Side-chain replacements in an antibody against UPF0102 protein A2570_01240

The target was UPF0102 protein A2570_01240 from the Parcubacteria group.

Target sequence: MISETGKIGEGLAVDYLKSEGFKILEKNFRTKFGELDIVCKKGKLLVFVEVKAAVSGPLTHDCKSVGNEVFQPEQHFTKQKITRLKRAAEIFLIKNKLPSDTEQRLDLAALDLDEEKKLLNLRYYENVTG

Starting antibody Fv, with each chain numbered sequentially: VH: QVQLQQPGTDLVKPGASVKLSCKASGYKFGFWELHWVKQRPGQGLEWIGNIDFSLGHINQNEKFKNKATLTVDKSSSTAYMHLSSLTSEDSAVYYCAIFRLLIFYWGQGTTLTVSS VL: DIVMTQSQKFMSTSVGDRVSVTCKASQNSDSFVAWYQQKPGQSPKALIYSDDFQYSGVPDRFTGSGSGTDFTLTISDVQSEDLTEYFCEQAGDDSYTFGGGTKLEIK

This is the structural model for those sequences.
Amino acid sequence: MISETGKIGEGLAVDYLKSEGFKILEKNFRTKFGELDIVCKKGKLLVFVEVKAAVSGPLTHDCKSVGNEVFQPEQHFTKQKITRLKRAAEIFLIKNKLPSDTEQRLDLAALDLDEEKKLLNLRYYENVTG
Amino acid sequence: QVQLQQPGTDLVKPGASVKLSCKASGYKFGFWELHWVKQRPGQGLEWIGNIDFSLGHINQNEKFKNKATLTVDKSSSTAYMHLSSLTSEDSAVYYCAIFRLLIFYWGQGTTLTVSS
Amino acid sequence: DIVMTQSQKFMSTSVGDRVSVTCKASQNSDSFVAWYQQKPGQSPKALIYSDDFQYSGVPDRFTGSGSGTDFTLTISDVQSEDLTEYFCEQAGDDSYTFGGGTKLEIK
Repeated sequence: MISETGKIGEGLAVDYLKSEGFKILEKNFRTKFGELDIVCKKGKLLVFVEVKAAVSGPLTHDCKSVGNEVFQPEQHFTKQKITRLKRAAEIFLIKNKLPSDTEQRLDLAALDLDEEKKLLNLRYYENVTG
Repeated sequence: QVQLQQPGTDLVKPGASVKLSCKASGYKFGFWELHWVKQRPGQGLEWIGNIDFSLGHINQNEKFKNKATLTVDKSSSTAYMHLSSLTSEDSAVYYCAIFRLLIFYWGQGTTLTVSS
Repeated sequence: DIVMTQSQKFMSTSVGDRVSVTCKASQNSDSFVAWYQQKPGQSPKALIYSDDFQYSGVPDRFTGSGSGTDFTLTISDVQSEDLTEYFCEQAGDDSYTFGGGTKLEIK
């Protein structure tokens, strides 16, 4: 179940991706291995975007962090998380009859929201698996 | 589409070491894992391990922890498996494979014979 | 780590029969099982991922099923070219395991 903060964050991430020239293919694609937040493409490149959004309080306005902690992309993508996201992506490829040599990438959109759920900051990390 | 090229045979003496290679083409490494699988004559398949191209993570079957060392050369799209202290029990076909579309895509295998 | 066991190394059948190859996981992982066919001197060929996906070029007579720890590959209307070896495979988070194999032989 997606929280209100998570739903708002996904919408903002979609807006960002569209402004950067991506075509949105799917949102919240559920599989037995987990959920893909946003599936999009730019040209022939298929991109799976993980979205992390958090509400920042007054004490964190001076920090570039998600919520009340300093965000490090490596902490979000554990070995197990990456494996499960890769497998969920494979189900997307199969269901869409995409070939085994499809070029693909996993990205992260980290969003800080204010207490009114408005965007304070968006940090976008390309190719977090290498 | 995706192709894995392995040498067909290798003959080595007991106690020696060997470095098996697997060259991949028709895809980009960054998101894929390269796997190695052993098959002794008339026997089943044993997963040896894999190496994650992007972050360098290695998962390995405990049985092979002290037998096999996995490496990848990103620039040549080639994976290597170094087998040490060879015995006759190491005589087998060794496959490299890529896990894609939820299945393994297999190389043709290298037949390793360890014999005096 | 999950051990995949194919308890029968050999199974006898006849052309036209229905045969089921079984595979048992050592624990419930909520994983699904892939099935491979291997003919002598050849690399394994993927048949089915669980009961969800049948790969291109695989005859409709091959079906997969199972839940929990018990998984089955069923071949209906066995053909002579099906009299070969079958392996199950399970993909865990950080390990991959194969069953020991089952050879189908003519009765």

All structures and effects on binding described here were computed, and none was measured.

Trial 1 made two heavy-chain replacements, G to R at position 30 and F to Q at position 31. G30 had grazed target T129 and G130, while F31 had rested against target K86, Q104 and T129, its backbone hydrogen-bonding to K86. The pair ranked worse than the starting design, the initial baseline. Heavy R30 found no steady partner, Q31 only brushed the target, and heavy D52 lost its salt bridge to target K86. Removing the aromatic ring may have loosened this patch.

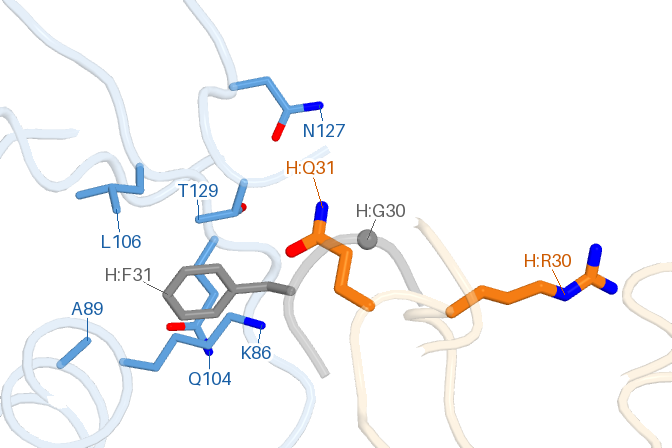
Heavy G to R at position 30 and F to Q at position 31 near target K86, Q104 and T129, with old side chains gray, new ones orange and target residues blue. Throughout, dashed lines are the polar contacts of just the one model drawn; the description keeps to bonds found in a majority of the models.

Trial 2 changed heavy L to Y at position 101, where leucine had touched target L93, I94 and S100. The ranking hardly moved, so the baseline stayed. Tyrosine kept those contacts and hydrogen-bonded to the target backbone at L98 and S100. Heavy R100 lost a bond to target T102, perhaps offsetting the gain.

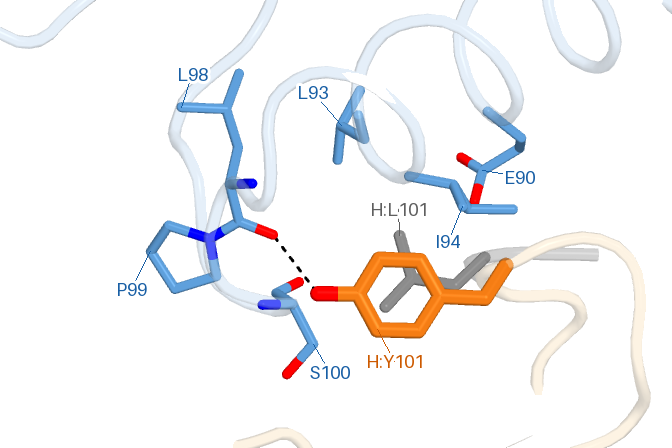
Heavy L to Y at position 101, with target L93, I94, L98 and S100.

In trial 3, the replacement was light F to W at position 32, which had leaned on target K32. Predicted binding was about the same, and the replacement was dropped. The larger ring also reached target F33 and I91, so extra contact alone was apparently not enough.

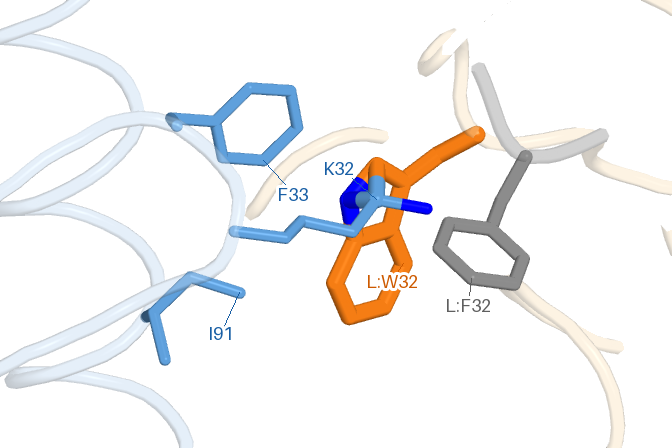
Light F to W at position 32, with target K32, F33 and I91.

Trial 4 changed light D to N at position 93, whose aspartate had formed a salt bridge with target R84. It ranked level with the baseline and was not kept. Asparagine only skimmed target T83, R84 and R87, suggesting that the salt bridge had offered little net benefit.

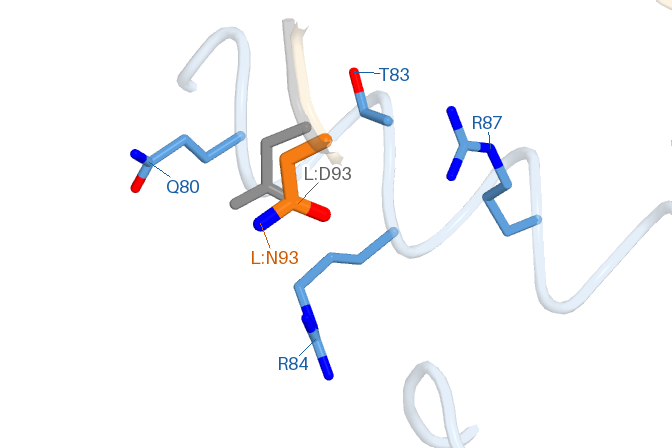
Light D to N at position 93, with target T83, R84 and R87.

Trial 5 changed light Y to F at position 55, which had been in faint contact with target I94. This was expected neither to help nor to hurt, and the baseline stood. Phenylalanine made no lasting contact, so the position was probably peripheral.

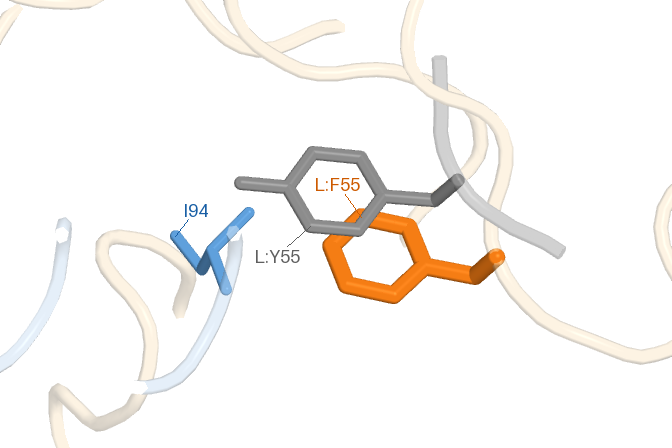
Light Y to F at position 55, with target I94.

Trial 6 combined heavy F to W at position 31 with light F to L at position 53. The former phenylalanine had touched target K86, Q104 and T129, and the latter target I94. The ranking was essentially unchanged, as was the baseline. Heavy W31 spread across target F48, K86, A89, Q104, R105 and L106, while light L53 scarcely reached I94. A gain and a loss may have cancelled.

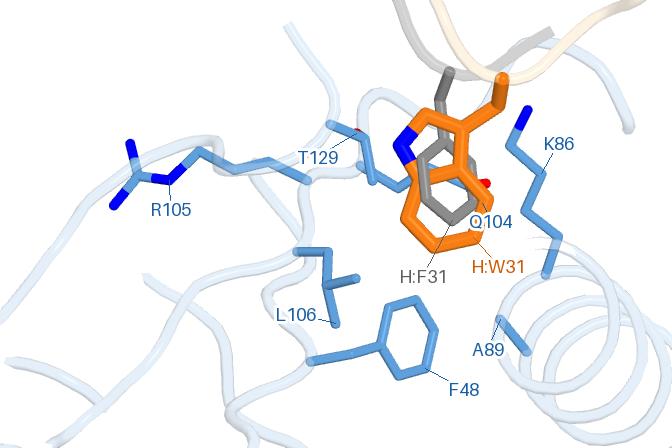
Heavy F to W at position 31, with target F48, K86, Q104 and L106.

Trial 7 paired heavy L to I at position 102 with light G to T at position 92. The leucine had nestled among target F33, R87, E90, I91 and I94, and the glycine backbone had hydrogen-bonded to R87. The pair was predicted to weaken binding greatly and was discarded. The antibody could not be placed reliably on the target, leaving no contacts to explain the result. Both new side chains branch close to the backbone, and either might have fitted poorly.

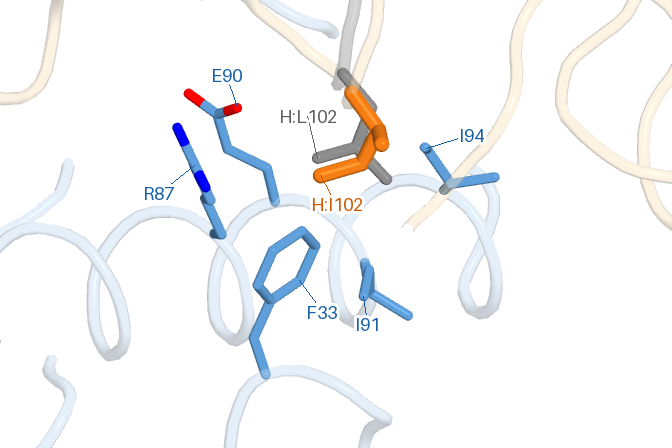
Heavy L to I at position 102, with target F33, R87, E90, I91 and I94.

Trial 8 changed heavy G to A at position 26, which had grazed target D101, and light F to Y at position 32, which had touched target K32. The design ranked about equal to the baseline and was set aside. Alanine had no steady partner and tyrosine still met target K32, so the added hydroxyl seemed to matter little.

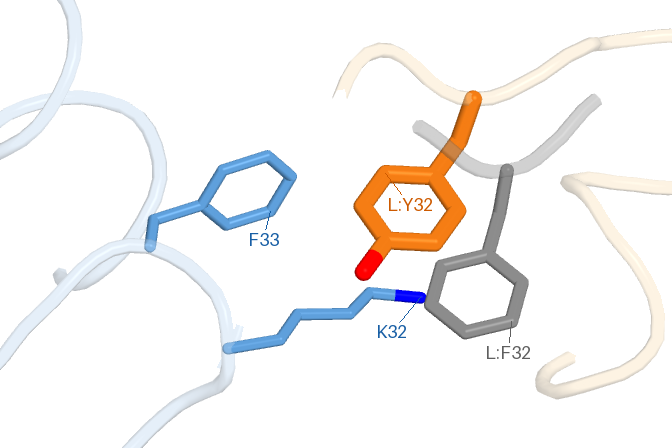
Light F to Y at position 32, with target K32 and F33.

Trial 9 combined heavy F to W at position 31, heavy H to K at position 57 and light F to V at position 32. Heavy F31 had touched target K86, Q104 and T129, heavy H57 target K79, and light F32 target K32. The trio ranked higher and became the baseline. Heavy W31 lay against target K86, A89, Q104, R105 and L106, heavy K57 stayed against target K79, and light V32 brushed target F33. Heavy S54 also gained a hydrogen bond to target K86. The broader ring plausibly contributed, but it had brought no net gain in trial 6, so no single replacement could be credited.

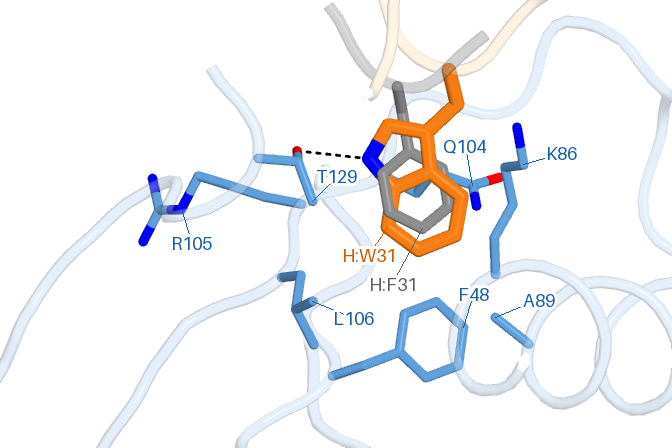
Heavy F to W at position 31, with target K86, A89, Q104, R105 and L106.

Trial 10 changed heavy L to I at position 55, which had touched target K79 and I82, and light D to V at position 93, which in this baseline had hydrogen-bonded to target Q80. Together they were predicted to boost binding, and both joined the baseline. Heavy I55 kept the contacts and added a backbone hydrogen bond to target K79. Light V93 fitted against target F33, T83 and R84, with its backbone bonding to R87. Since asparagine had made little difference there, nonpolar contact may have suited the site better than polar groups, although valine was never tested alone.

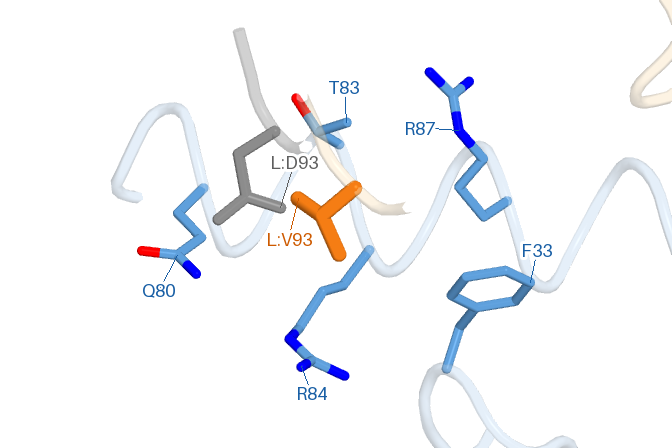
Light D to V at position 93, with target F33, Q80, T83, R84 and R87.

Trial 11 made three heavy-chain replacements: S to P at position 54, R to K at position 100 and L to T at position 101. Serine had hydrogen-bonded to target K86, arginine had engaged target E90, S100 and Q104, and leucine had covered target E90, L93, I94 and S100. The design ranked far lower and was dropped. Proline met target T129 but could not donate a hydrogen bond. Lysine kept the salt bridge to target E90 and the bond to Q104 but lost S100, and threonine lost target L93 and I94. The shorter reach of these two side chains probably contributed.

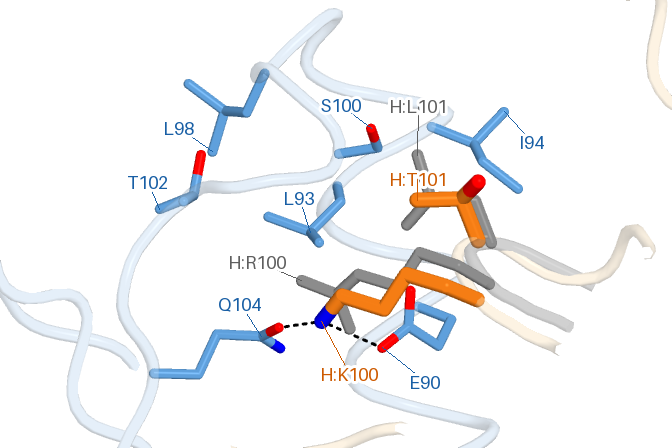
Heavy R to K at position 100 and L to T at position 101, with target E90, L93, I94, S100 and Q104.

Trial 12 changed heavy F to V at position 29, heavy F to Y at position 99 and light S to D at position 31. Heavy F29 had lacked a steady target partner, heavy F99 had touched target R87, and the light S31 backbone had bonded to target K32. The set was expected to hurt binding and was not kept. Neither new heavy residue held a target contact, light D31 merely grazed target R87, and heavy E33 lost its salt bridge to that arginine. Disturbance around target R87 was one plausible cause.

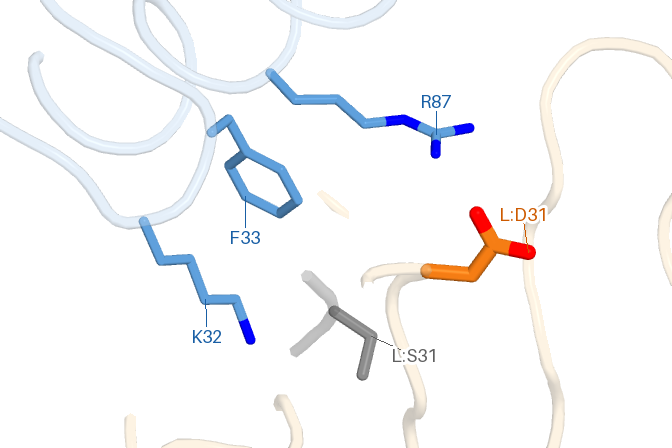
Light S to D at position 31, with target K32, F33 and R87.

Trial 13 combined heavy S to Q at position 54, heavy I to D at position 55 and light D to Q at position 30. Serine had bonded to target K86, isoleucine had touched target K79 and I82, and aspartate had met target F33 and formed a salt bridge with R84. The replacements were predicted to diminish binding sharply, leaving the baseline in place. Heavy Q54 reached target G130, heavy D55 held no contact, and light Q30 only skimmed target K32 and F33. Losing both nonpolar contact and a salt bridge likely mattered.

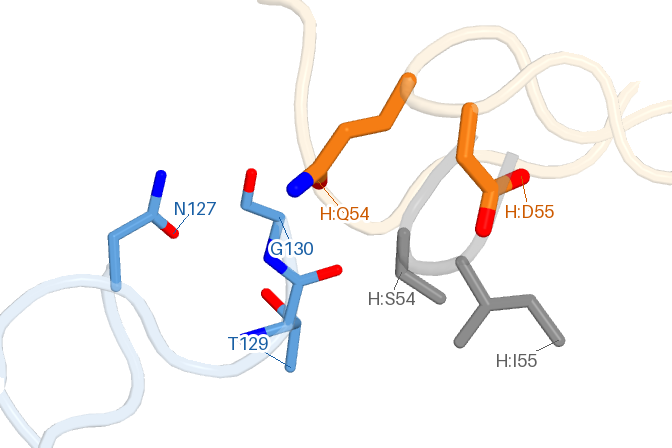
Heavy S to Q at position 54 and I to D at position 55, with target N127, T129 and G130 and the old antibody overlaid on the new pose.

Trial 14 changed only heavy S to L at position 54, where serine had hydrogen-bonded to target K86. Predicted to strengthen binding, it entered the baseline. Leucine settled against target I82, K86 and T129, and heavy W32 gained contacts with target S100 and D101. A nonpolar side chain long enough to span this patch was apparently worth more than the hydrogen bond. Compact proline and polar glutamine had not spanned it, though both had come with other replacements.

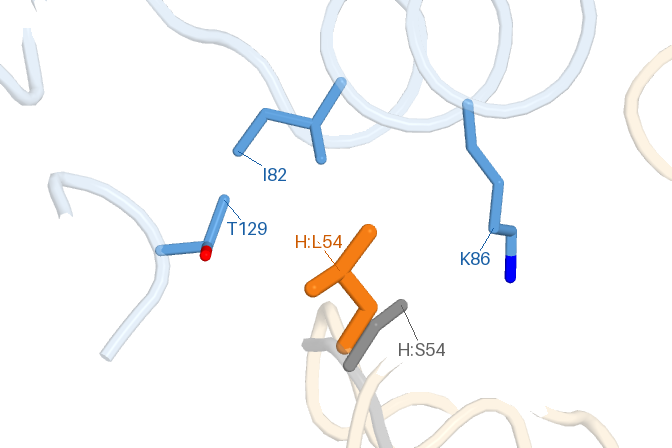
Heavy S to L at position 54, with target I82, K86 and T129.

Trial 15 changed heavy D to G at position 52, a salt-bridge partner of target K86. It ranked far worse and was discarded. Glycine made no stable contact, and heavy W31 and W32 lost hydrogen bonds to the target backbone. The charge pair probably helped hold the neighboring loop against the target too.

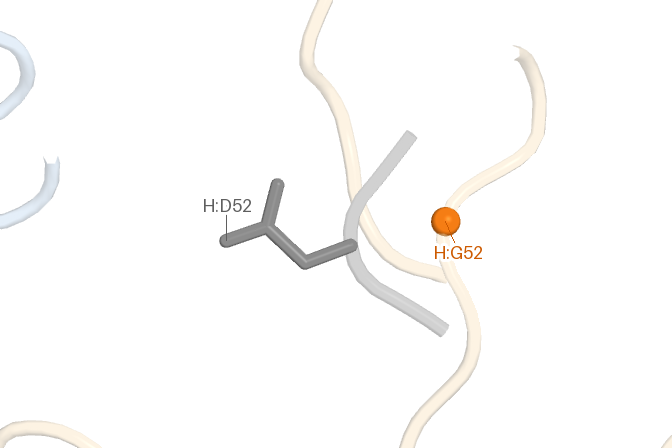
Heavy D to G at position 52, with the old antibody overlaid on the new pose and no target residues drawn.

Trial 16 paired heavy D to N at position 52 with light D to Y at position 51. The heavy aspartate had paired with target K86, and the light one had brushed target K32. This design ranked much lower than the baseline. Light Y51 remained marginal, heavy N52 only grazed target T83, and heavy R100 lost its bond to target Q104. Asparagine resembles aspartate in size but is neutral, so together with trial 15 this pointed to the lost charge.

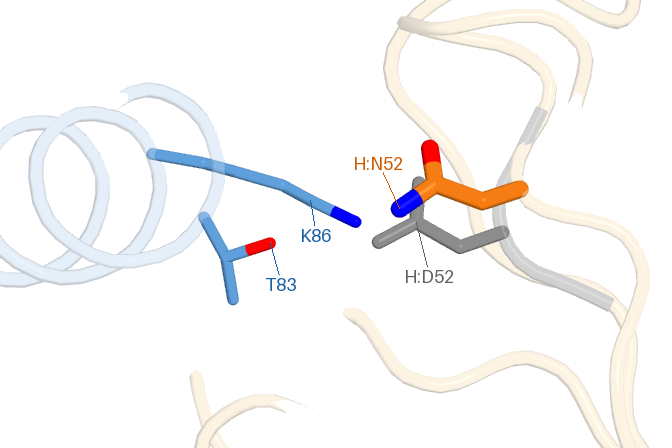
Heavy D to N at position 52, with target T83 and K86.

The best design came from trial 14 and ranked far better than the start, with a confidently predicted interface. Its new residues were heavy W31, L54, I55 and K57 and light V32 and V93.

Final sequence: VH: QVQLQQPGTDLVKPGASVKLSCKASGYKFGWWELHWVKQRPGQGLEWIGNIDFLIGKINQNEKFKNKATLTVDKSSSTAYMHLSSLTSEDSAVYYCAIFRLLIFYWGQGTTLTVSS VL: DIVMTQSQKFMSTSVGDRVSVTCKASQNSDSVVAWYQQKPGQSPKALIYSDDFQYSGVPDRFTGSGSGTDFTLTISDVQSEDLTEYFCEQAGVDSYTFGGGTKLEIK

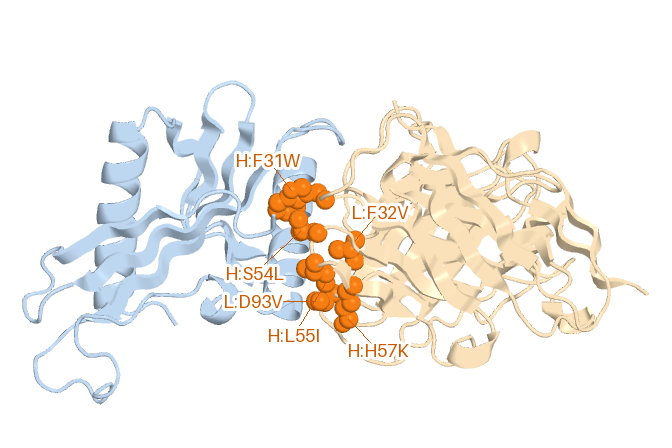
The final complex, with the target pale blue, the antibody pale orange and side chains that differ from the start as orange spheres.

Overall, the predictions favored selected charge pairs surrounded by nonpolar contact. The clearest requirement was an acid at heavy position 52 facing target K86. Heavy E33 also paired with target K86 and R87, light D30 with target R84, and heavy R100 with target E90. Leucine was favored at heavy position 54. With less certainty, because they arrived in combinations, so were tryptophan at heavy 31 and branched nonpolar residues at heavy 55 and light 93. Heavy L101 and L102 covered the hydrophobic patch around target I94, with tyrosine tolerated at heavy 101.

The predictions argued most directly against removing the charge of heavy D52. They also disfavored combinations that put glutamine at heavy 31, aspartate at heavy 55, shorter side chains at heavy 100 and 101, tyrosine at heavy 99 with aspartate at light 31, or branching near the backbone at heavy 102 and light 92.